# Shaping a nanobody interface against an HPt domain

The target is an HPt (histidine-containing phosphotransfer) domain-containing protein from Bacillota.

Target sequence: MGLIENVFFLDTEAGLAYCGDDEELYGEILEEYVEANHLEKLEKLFVEKNWPDYQINIHAVKSSSKTIGAFELYEHAMALERACKDSDTEYILLNHADVMEEYRHMVSNIKEALSED

Starting nanobody, numbered sequentially along the chain: QVQLVESGGGLVQAGGSLRLSCAASGRTLLIDATGWFRQAPGKEREFVAVVYRFDGDTDYAHSVKGRFTISRDNAKNTVYLQMNSLKPEDTAVYYCAVLDIFDGSYEFDYWGQGTQVTVSS

Co-folded model of the target and the binder:
């Protein structure tokens, strides 16, 4: 089983296209996605109500998720980023937990897929 | 790792134009944003313009809005800064810098060496 087949939950055609159809680079980007995991920092920033730094970190989740083909997470991270820019703290408070759970699962699933290859 | 090389600087008279180039090499597909910054003698480095990879959104410092245009040529891995209606106050070393798609800080990760722009009155 190749790495691409192991990450069936991603839009790998889109992810490969963003990587110039370079499968080795796509795999390296997936490894960095897991390593750069922003989850713990986002949880801390949420508790602190540090929305400027939260915005920066959720932007990284948005951009990296689109790059690998995780489009649902990309859209949800984008909505949180937008809420930061608009000072819509109610939206952040209501949606943070669900998006973090989605992100946790994404990182975990990719990590598992990388170890099987 | 991304390496950046600026070019296109020089001496120009006020009211003139220059086009700066920022050529990227290395792991360029990791770039989320490319920005231009400048530093005049005795001053702090200041933001000039930025372009984002995925949606092509741009932003500009107030002092250059309407005169400068940032653009990206994906095929050449090159970002340009078209500078029109130049003023002596635009005299500075211009740097390009990139933000990595994984970076959760607001410091740009990789910087070029800089290219000198001098605008004579």
């Amino acid at each position: 089983m190749g790495l691409i087949e192991n990450v069936f939950f991603l839009d790998t055609e889109a992810g490969l296209a963003y990587c110039g159809d370079d499968e080795e680079l796509y795999g390296e980007i997936l490894e960095e996605y897991v390593e750069a995991n922003h989850l713990e920092k986002l949880e801390k920033l949420f508790v602190e109500k540090n929305w400027p730094d939260y915005q920066i970190n959720i932007h990284a989740v948005k951009s990296s998720s689109k790059t690998i083909g995780a489009f649902e997470l990309y859209e949800h991270a984008m909505a949180l980023e937008r809420a930061c820019k608009d000072s819509d703290t109610e939206y952040i408070l209501l949606n943070h937990a669900d998006v973090m759970e989605e992100y946790r699962h994404m990182v975990s699933n990719i990590k598992e897929a990388l170890s099987e290859d | 790792q991304v390496q950046l090389v600026e070019s296109g600087g020089g001496l120009v008279q006020a009211g003139g134009s220059l086009r700066l180039s920022c050529a990227a090499s290395g792991r360029t597909l990791l770039i989320d944003a490319t920005g231009w910054f400048r530093q005049a003698p005795g001053k702090e480095r200041e933001f000039v313009a930025v372009v984002y990879r995925f949606d092509g959104d741009t932003d500009y410092a107030h002092s250059v809005k309407g005169r400068f245009t940032i653009s990206r040529d994906n095929a050449k891995n090159t970002v340009y800064l078209q500078m029109n209606s130049l003023k002596p106050e635009d005299t500075a070393v211009y740097y390009c810098a990139v933000l990595d798609i994984f970076d959760g800080s607001y410091e740009f990760d990789y910087w070029g060496q800089g290219t000198q722009v001098t605008v004579s009155s």

All structures and outcomes described here are computed predictions, not experimental measurements.

## CDR1 and the surface around target L25

Trial 1 makes L29F in CDR1, and predicted affinity is higher. The binder's leucine lies against target C19, whereas the phenylalanine meets target L25 and I29. These aliphatic side chains probably offer a better nonpolar resting place. The variant becomes the parent, the best design so far, on which the next trial is built and against which it is judged.

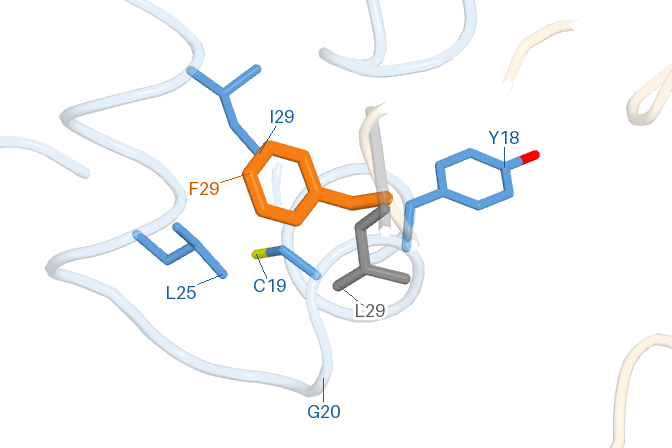
L29F near target Y18, C19, L25 and I29, with the old side chain in gray, the new one in orange and target residues in blue. Here and below, any dashes link polar atoms that lie close in one sampled model; the discussion ignores those that don't recur across predictions.

Trial 2 combines F29V+D55E and is strongly favored by the calculation. Although smaller, the valine keeps target L25 and I29 and adds Y18. In CDR2, the longer E55 retains the salt bridge to target K62 and also hydrogen-bonds to Y74. Elsewhere, binder R27 pairs with target E32, binder I101 meets S64, and the backbone of binder G104 bonds to N57. The loops seem to settle better as a whole, but the credit cannot be divided between the mutations. Both pass into the new parent.

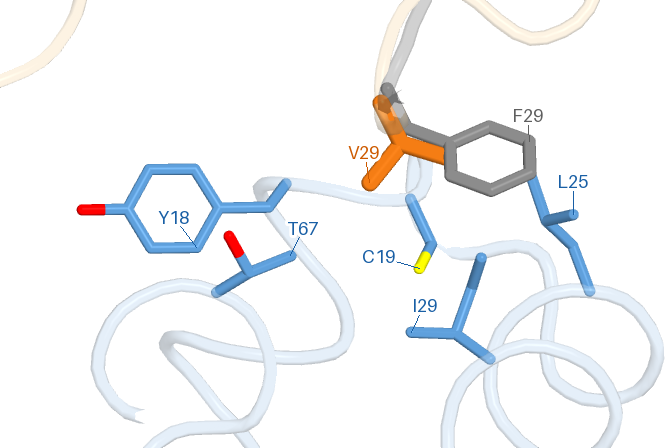
F29V with target Y18, C19, L25, I29 and T67.

In trial 3, R27I+L30P makes predicted affinity much lower. Binder R27 forms salt bridges with target E28 and E32, while isoleucine only grazes L25. Proline at 30 sits against target I29 and T67 more closely than the leucine did, and binder D57 gains a salt bridge to K85, but binder V29 loses target Y18 and L25. Removing the charge or distorting CDR1 could each account for the result. The parent stays.

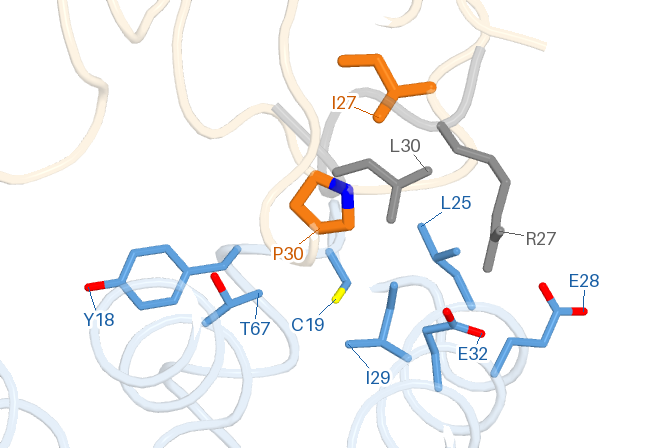
R27I+L30P with target Y18, L25, E28, I29, E32 and T67.

## The loops along the helix bearing target H59

Trial 4, D103G in CDR3, leaves predicted affinity about the same. The aspartate only brushes target A60, and glycine is similarly marginal near H38, I56 and A60. The backbone hydrogen bond from binder G104 to target N57 disappears without evident cost, so neither it nor the aspartate seems essential. The mutation is not carried forward.

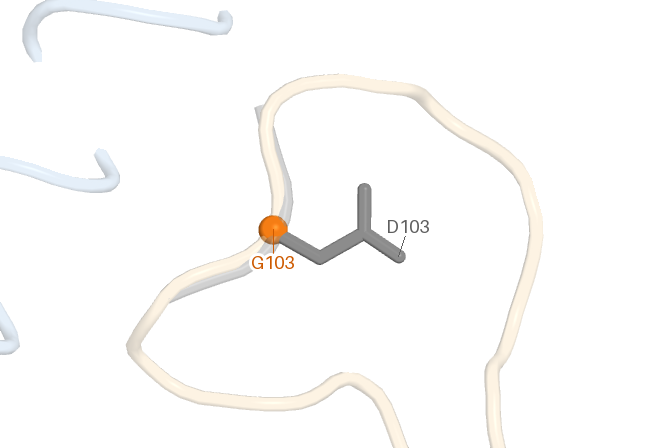
D103G, with no target residue close enough to be drawn.

Trial 5 introduces R27H+F54T, which is predicted to destabilize the complex greatly. Histidine rests against target L25 but gives up the salt bridges to E28 and E32. In CDR2, the F54 ring spans target Y18, S63, K66 and T67, whereas threonine keeps only K66, adding a backbone hydrogen bond to it. Charge pairing and buried surface are lost together, and either may matter. Both mutations are dropped.

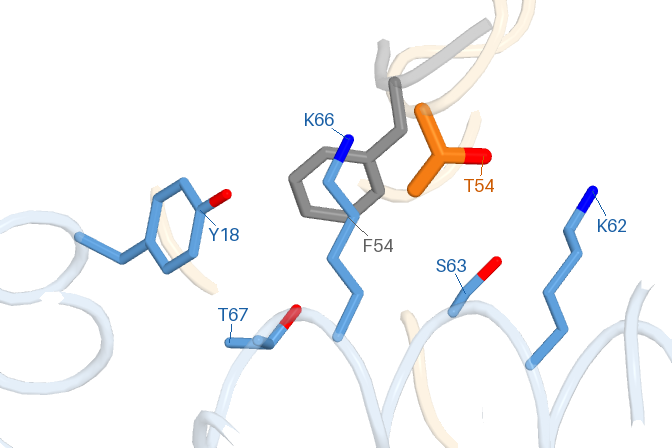
F54T with target Y18, K62, S63, K66 and T67.

The calculation favors trial 6, L99K+Y106P. Neither leucine nor lysine at binder position 99 holds a steady contact with the target, and proline at 106 leans on target I56 as the tyrosine did. The contacts do not explain the gain. Proline might restrain CDR3, or lysine might suit the target's overall negative charge, but both ideas are conjecture. This variant becomes the parent.

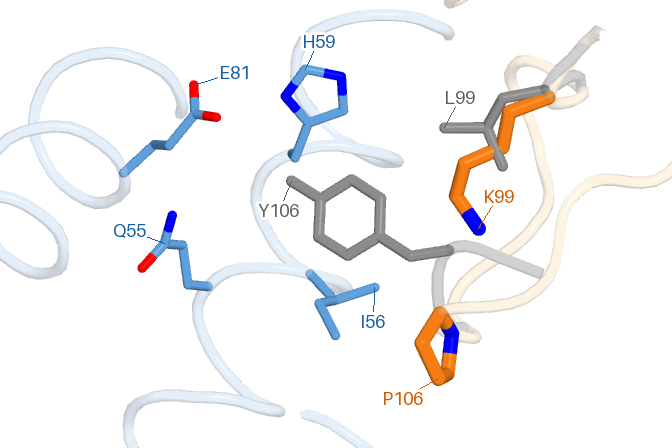
L99K+Y106P with target Q55, I56, H59 and E81.

With D32L+P106V in trial 7, predicted affinity is much lower. Binder D32, in CDR1, hydrogen-bonds to target H59 and S63. Leucine still touches H59 but has no side-chain group that can make those bonds. Valine at 106 scarcely reaches target I56, and binder F54 and I101 lose target T67 and S63, respectively. Leaving polar target groups without a partner is a plausible cause, although the valine may contribute. The parent is retained.

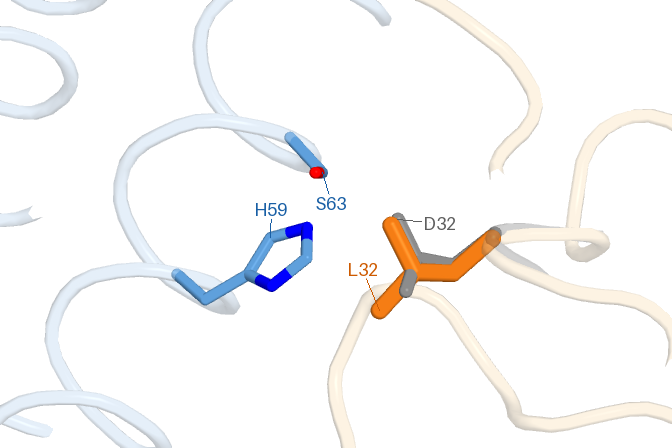
D32L with target H59 and S63.

Trial 8 tests E55D+P106R, and the calculation is about indifferent to it. The shorter aspartate keeps the salt bridge to target K62 but loses the hydrogen bond to Y74. Arginine maintains contact with target I56 and adds a salt bridge to D53. Either these changes offset each other or both are minor, in which case the valine may have mattered more than the glutamate in trial 2. Neither mutation is kept.

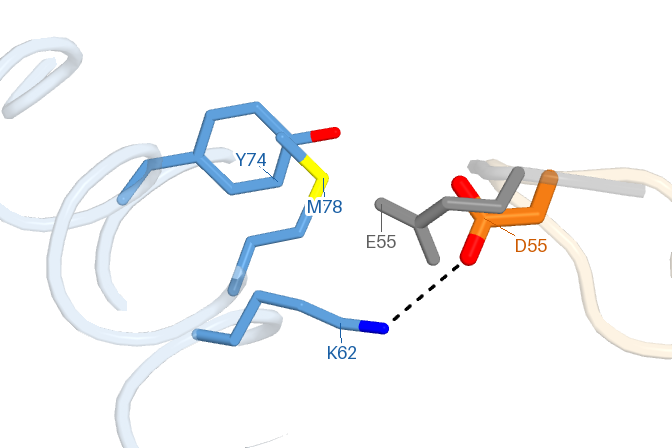
E55D with target K62, Y74 and M78.

## The region around target S64 and T67

Trial 9, I101E+G104L in CDR3, is disfavored by the calculation. Binder I101 covers target S63, S64 and T67. Glutamate hydrogen-bonds to T67 and stays against S64, but it brings a charge into a close-fitting site where shedding water is likely to be costly. Leucine at 104 meets target H38 and I56 in place of glycine's backbone bond to N57.

The neighbors also change: binder F102 loses its backbone bond to target H38, binder R27 loses E32, and binder P106 loses I56. Binder D100 also comes close to the like charge of target E32. The disturbance is too widespread to assign to one mutation, and the parent stands.

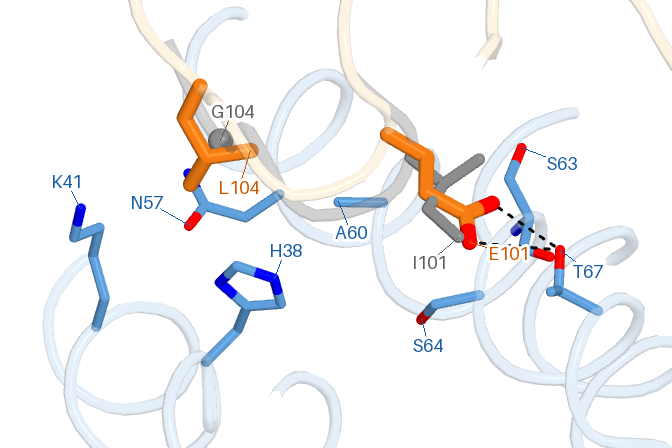
I101E+G104L with target H38, N57, S63, S64 and T67.

In trial 10, F54I+I101L has little effect on predicted affinity. Isoleucine at 54 keeps target Y18, S63 and K66 but not T67, and leucine at 101 covers the same residues as its predecessor. Binder R53 gains a hydrogen bond to T67. Both sites appear to accept another sizable nonpolar side chain, so an aromatic ring at 54 may not be required. The parent is unchanged.

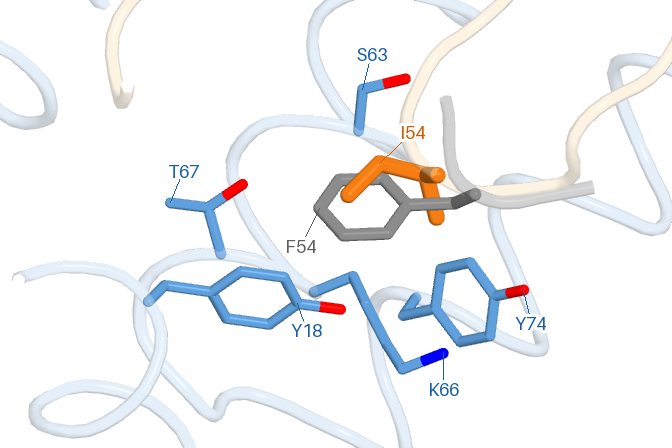
F54I with target Y18, S63, K66 and T67.

Predicted affinity is lower in trial 11, V29I+R53W. The parent's valine now lies among target Y18, C19, L25 and I29, and isoleucine trades L25 for T67. Binder R53 only skims Y18, while tryptophan finds no lasting contact. Binder I101 also loses target S64. The added bulk may shift the loops, but these modest changes do not single out a cause. The pair is discarded.

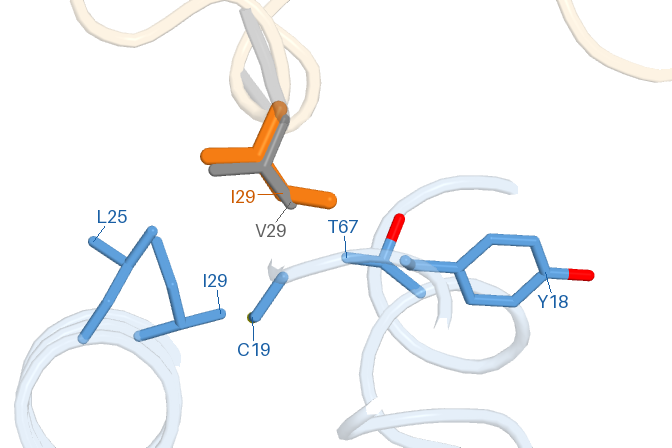
V29I with target Y18, C19, L25, I29 and T67.

## The aromatic contacts of CDR2 and CDR3

Trial 12 makes F54Y+F102S and is predicted to destabilize the complex. Tyrosine preserves the contacts at 54 and adds a hydrogen bond to target T67. The ring of binder F102 nestles among target E32, Y33, A36 and S64, while its backbone bonds to H38. Serine retains only the backbone bond, and binder I101 loses target S63. The space left by the ring is the likelier explanation. Neither mutation is adopted.

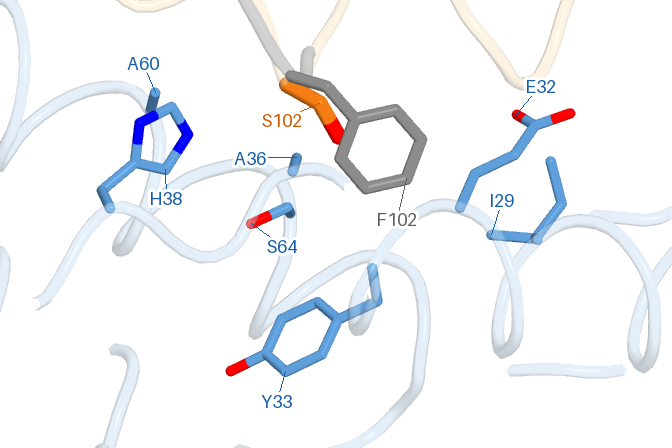
F102S with target E32, Y33, A36, H38 and S64.

Trial 13, R27Y+F102Y, also gives lower predicted affinity. Tyrosine at 102 keeps the phenylalanine's contacts and adds a hydrogen bond to the backbone of target I29. Tyrosine at 27 lies against target L25 without the salt bridges to E28 and E32. Each replacement of R27 has now accompanied a predicted loss, which suggests that its charge matters. None was made alone, however, and burying the hydroxyl at 102 could carry its own cost. The parent remains.

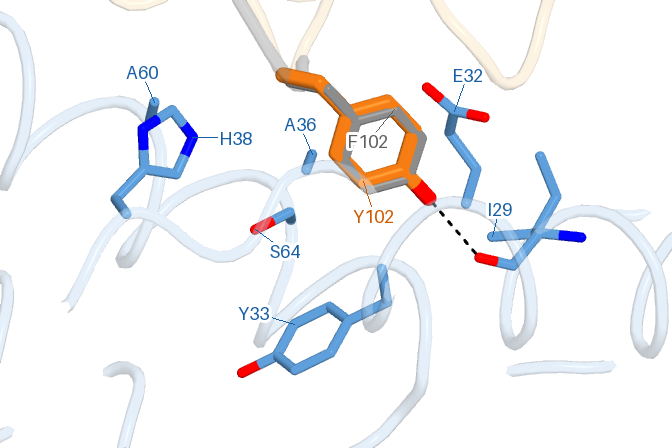
F102Y with target I29, E32, Y33, A36, H38 and S64.

## CDR3 near target H38 and I56, with CDR2 near T67

The calculation strongly disfavors I101D+G104F in trial 14. Aspartate hydrogen-bonds to target S63 and T67, again putting a charge where isoleucine lay. Phenylalanine at 104 contacts target A36 and H38, while the backbone bonds from binder 104 to N57 and from binder F102 to H38 are lost. As in trial 9, an acid at 101 together with a bulky nonpolar residue at 104 seems to cost more than the new contacts return. The variant is set aside.

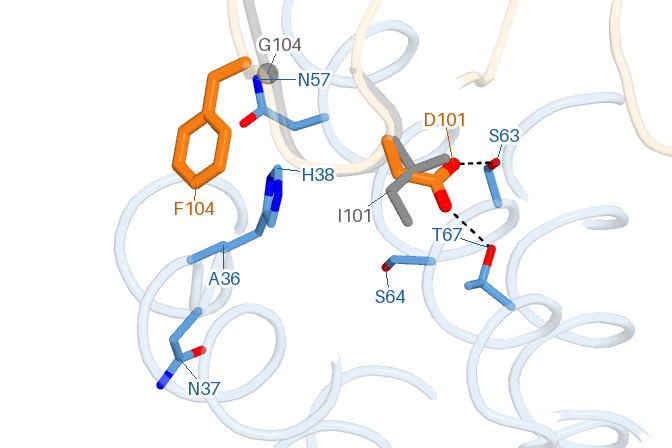
I101D+G104F with target A36, H38, N57, S63, S64 and T67.

Trial 15 changes the same positions with I101V+G104N, and predicted affinity is essentially unchanged. Valine keeps target S63 and S64, though not T67. Asparagine fits against target H38 and N57 and hydrogen-bonds to both. Binder F102 keeps its backbone bond and gains target I29. Position 104 can therefore hold a side chain, at least a small polar one while 101 stays nonpolar. The parent is kept.

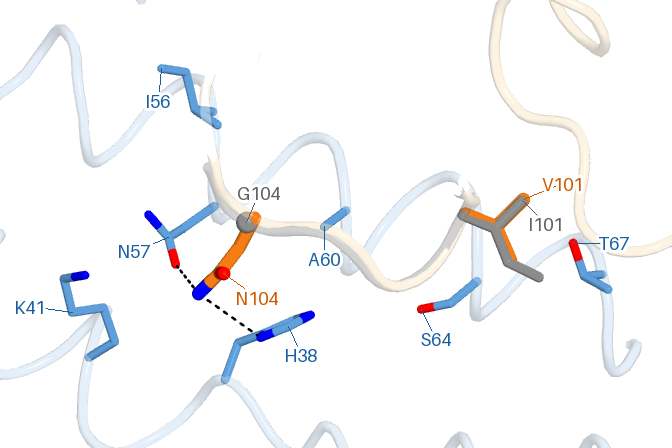
I101V+G104N with target H38, N57, S64 and T67.

Trial 16 is the single mutation P106I, which is neutral in the calculation and is not carried forward. Isoleucine rests on target I56 just as proline does. Proline's rigidity thus seems dispensable, weakening that explanation for trial 6. Tolerance of a branched side chain here also points toward D32L as the main problem in trial 7.

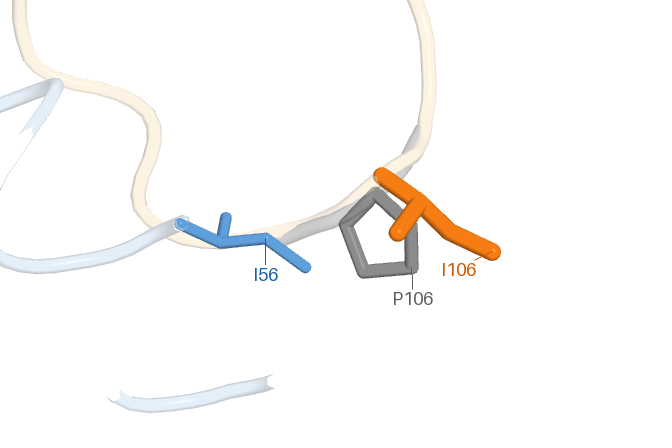
P106I beside target I56.

In trial 17, F54Y+I101V is predicted neither to stabilize nor to destabilize the complex appreciably. Tyrosine adds its hydrogen bond to target T67, valine gives up contact with that residue, and binder F102 gains target I29. As in trial 15, a smaller nonpolar residue at 101 appears acceptable. The parent carries on unchanged.

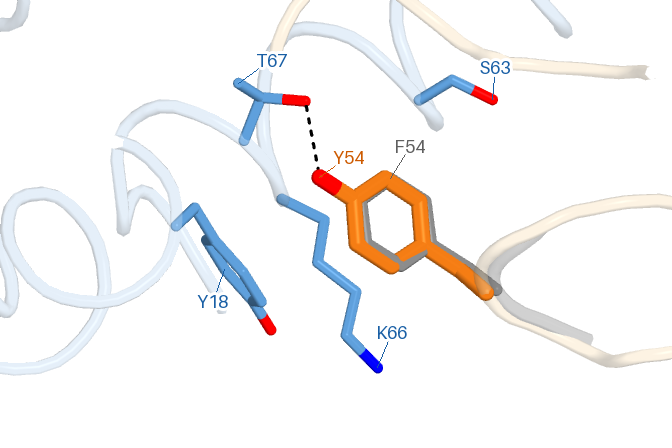
F54Y with target Y18, S63, K66 and T67.

Trial 18 tests F54Y alone, and predicted affinity stays about level. The ring still meets target Y18, S63 and K66, while a hydrogen bond replaces the close fit against T67. A new hydrogen bond need not help, since its partners must give up bonds to water. The mutation is not kept, but its neutrality implicates F102S in the outcome of trial 12.

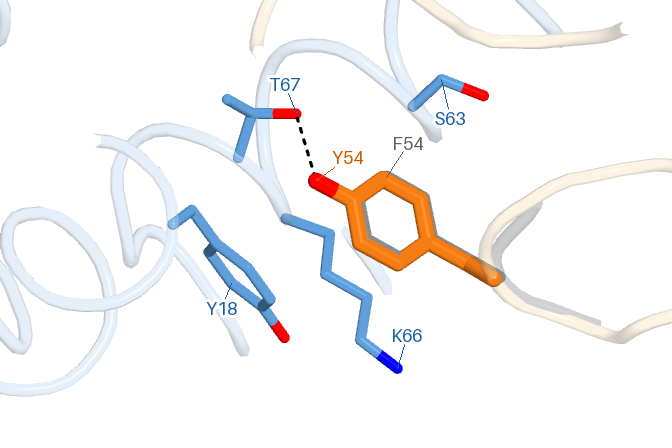
F54Y as a single mutation, with target Y18, S63, K66 and T67.

Trial 19, G104D+P106E, makes no clear difference to predicted affinity. In place of glycine's backbone bond, aspartate lies against target H38, K41 and N57, hydrogen-bonding to H38 and forming a salt bridge with K41. Glutamate at 106 keeps target I56 but approaches the like charge of D53. The attraction and repulsion may cancel, or both may be weak at this edge of the interface. The parent is retained.

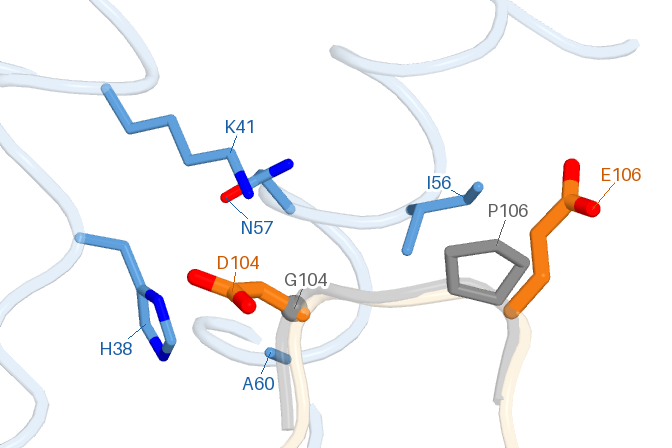
G104D+P106E with target H38, K41, I56, N57 and A60.

## The complex as a whole

The best design overall comes from trial 6 and differs from the start by L29V+D55E+L99K+Y106P. Its predicted affinity is much higher than that of the starting nanobody, and its interface is modelled with confidence.

Final sequence: QVQLVESGGGLVQAGGSLRLSCAASGRTVLIDATGWFRQAPGKEREFVAVVYRFEGDTDYAHSVKGRFTISRDNAKNTVYLQMNSLKPEDTAVYYCAVKDIFDGSPEFDYWGQGTQVTVSS

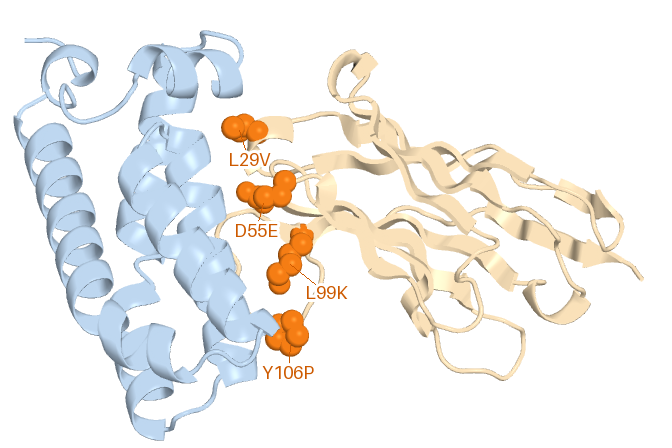
The whole final complex, with the target in pale blue, the binder in pale orange and the side chains that differ from the start as orange spheres.

## What the target wants from a binder

The predictions favor nonpolar side chains at the core of the interface. Binder position 102 suits a phenylalanine among target E32, Y33, A36 and S64, with its backbone bonded to H38. Position 54 accepts phenylalanine, tyrosine or, apparently, isoleucine against target Y18, S63 and K66. Position 101 suits isoleucine, leucine or valine over target S63 and S64. At 29, valine is the best-supported choice for the patch formed by target Y18, C19, L25 and I29.

Around this core, the predictions favor matched polar partners: binder R27 for target E28 and E32, binder D32 for target H59 and S63, and an acid at binder 55 for target K62. Binder Y52 against target H59 and binder D57 paired with target K85 are also present, though neither was varied. Positions 103 and 106 are permissive, and 104 appears to accept glycine, asparagine or aspartate. K99 belongs to the favored design without an evident contact role.

The calculation disfavors designs that remove R27 or D32, put a small polar residue at 54 or 102, combine an acid at 101 with nonpolar bulk at 104, or enlarge 29 and 53 together. These cautions come from paired mutations, so the share of each position is inferred. Extra hydrogen bonds and salt bridges do not reliably raise predicted affinity, and the predictions favor preserving the nonpolar fit and the existing polar pairs before adding more.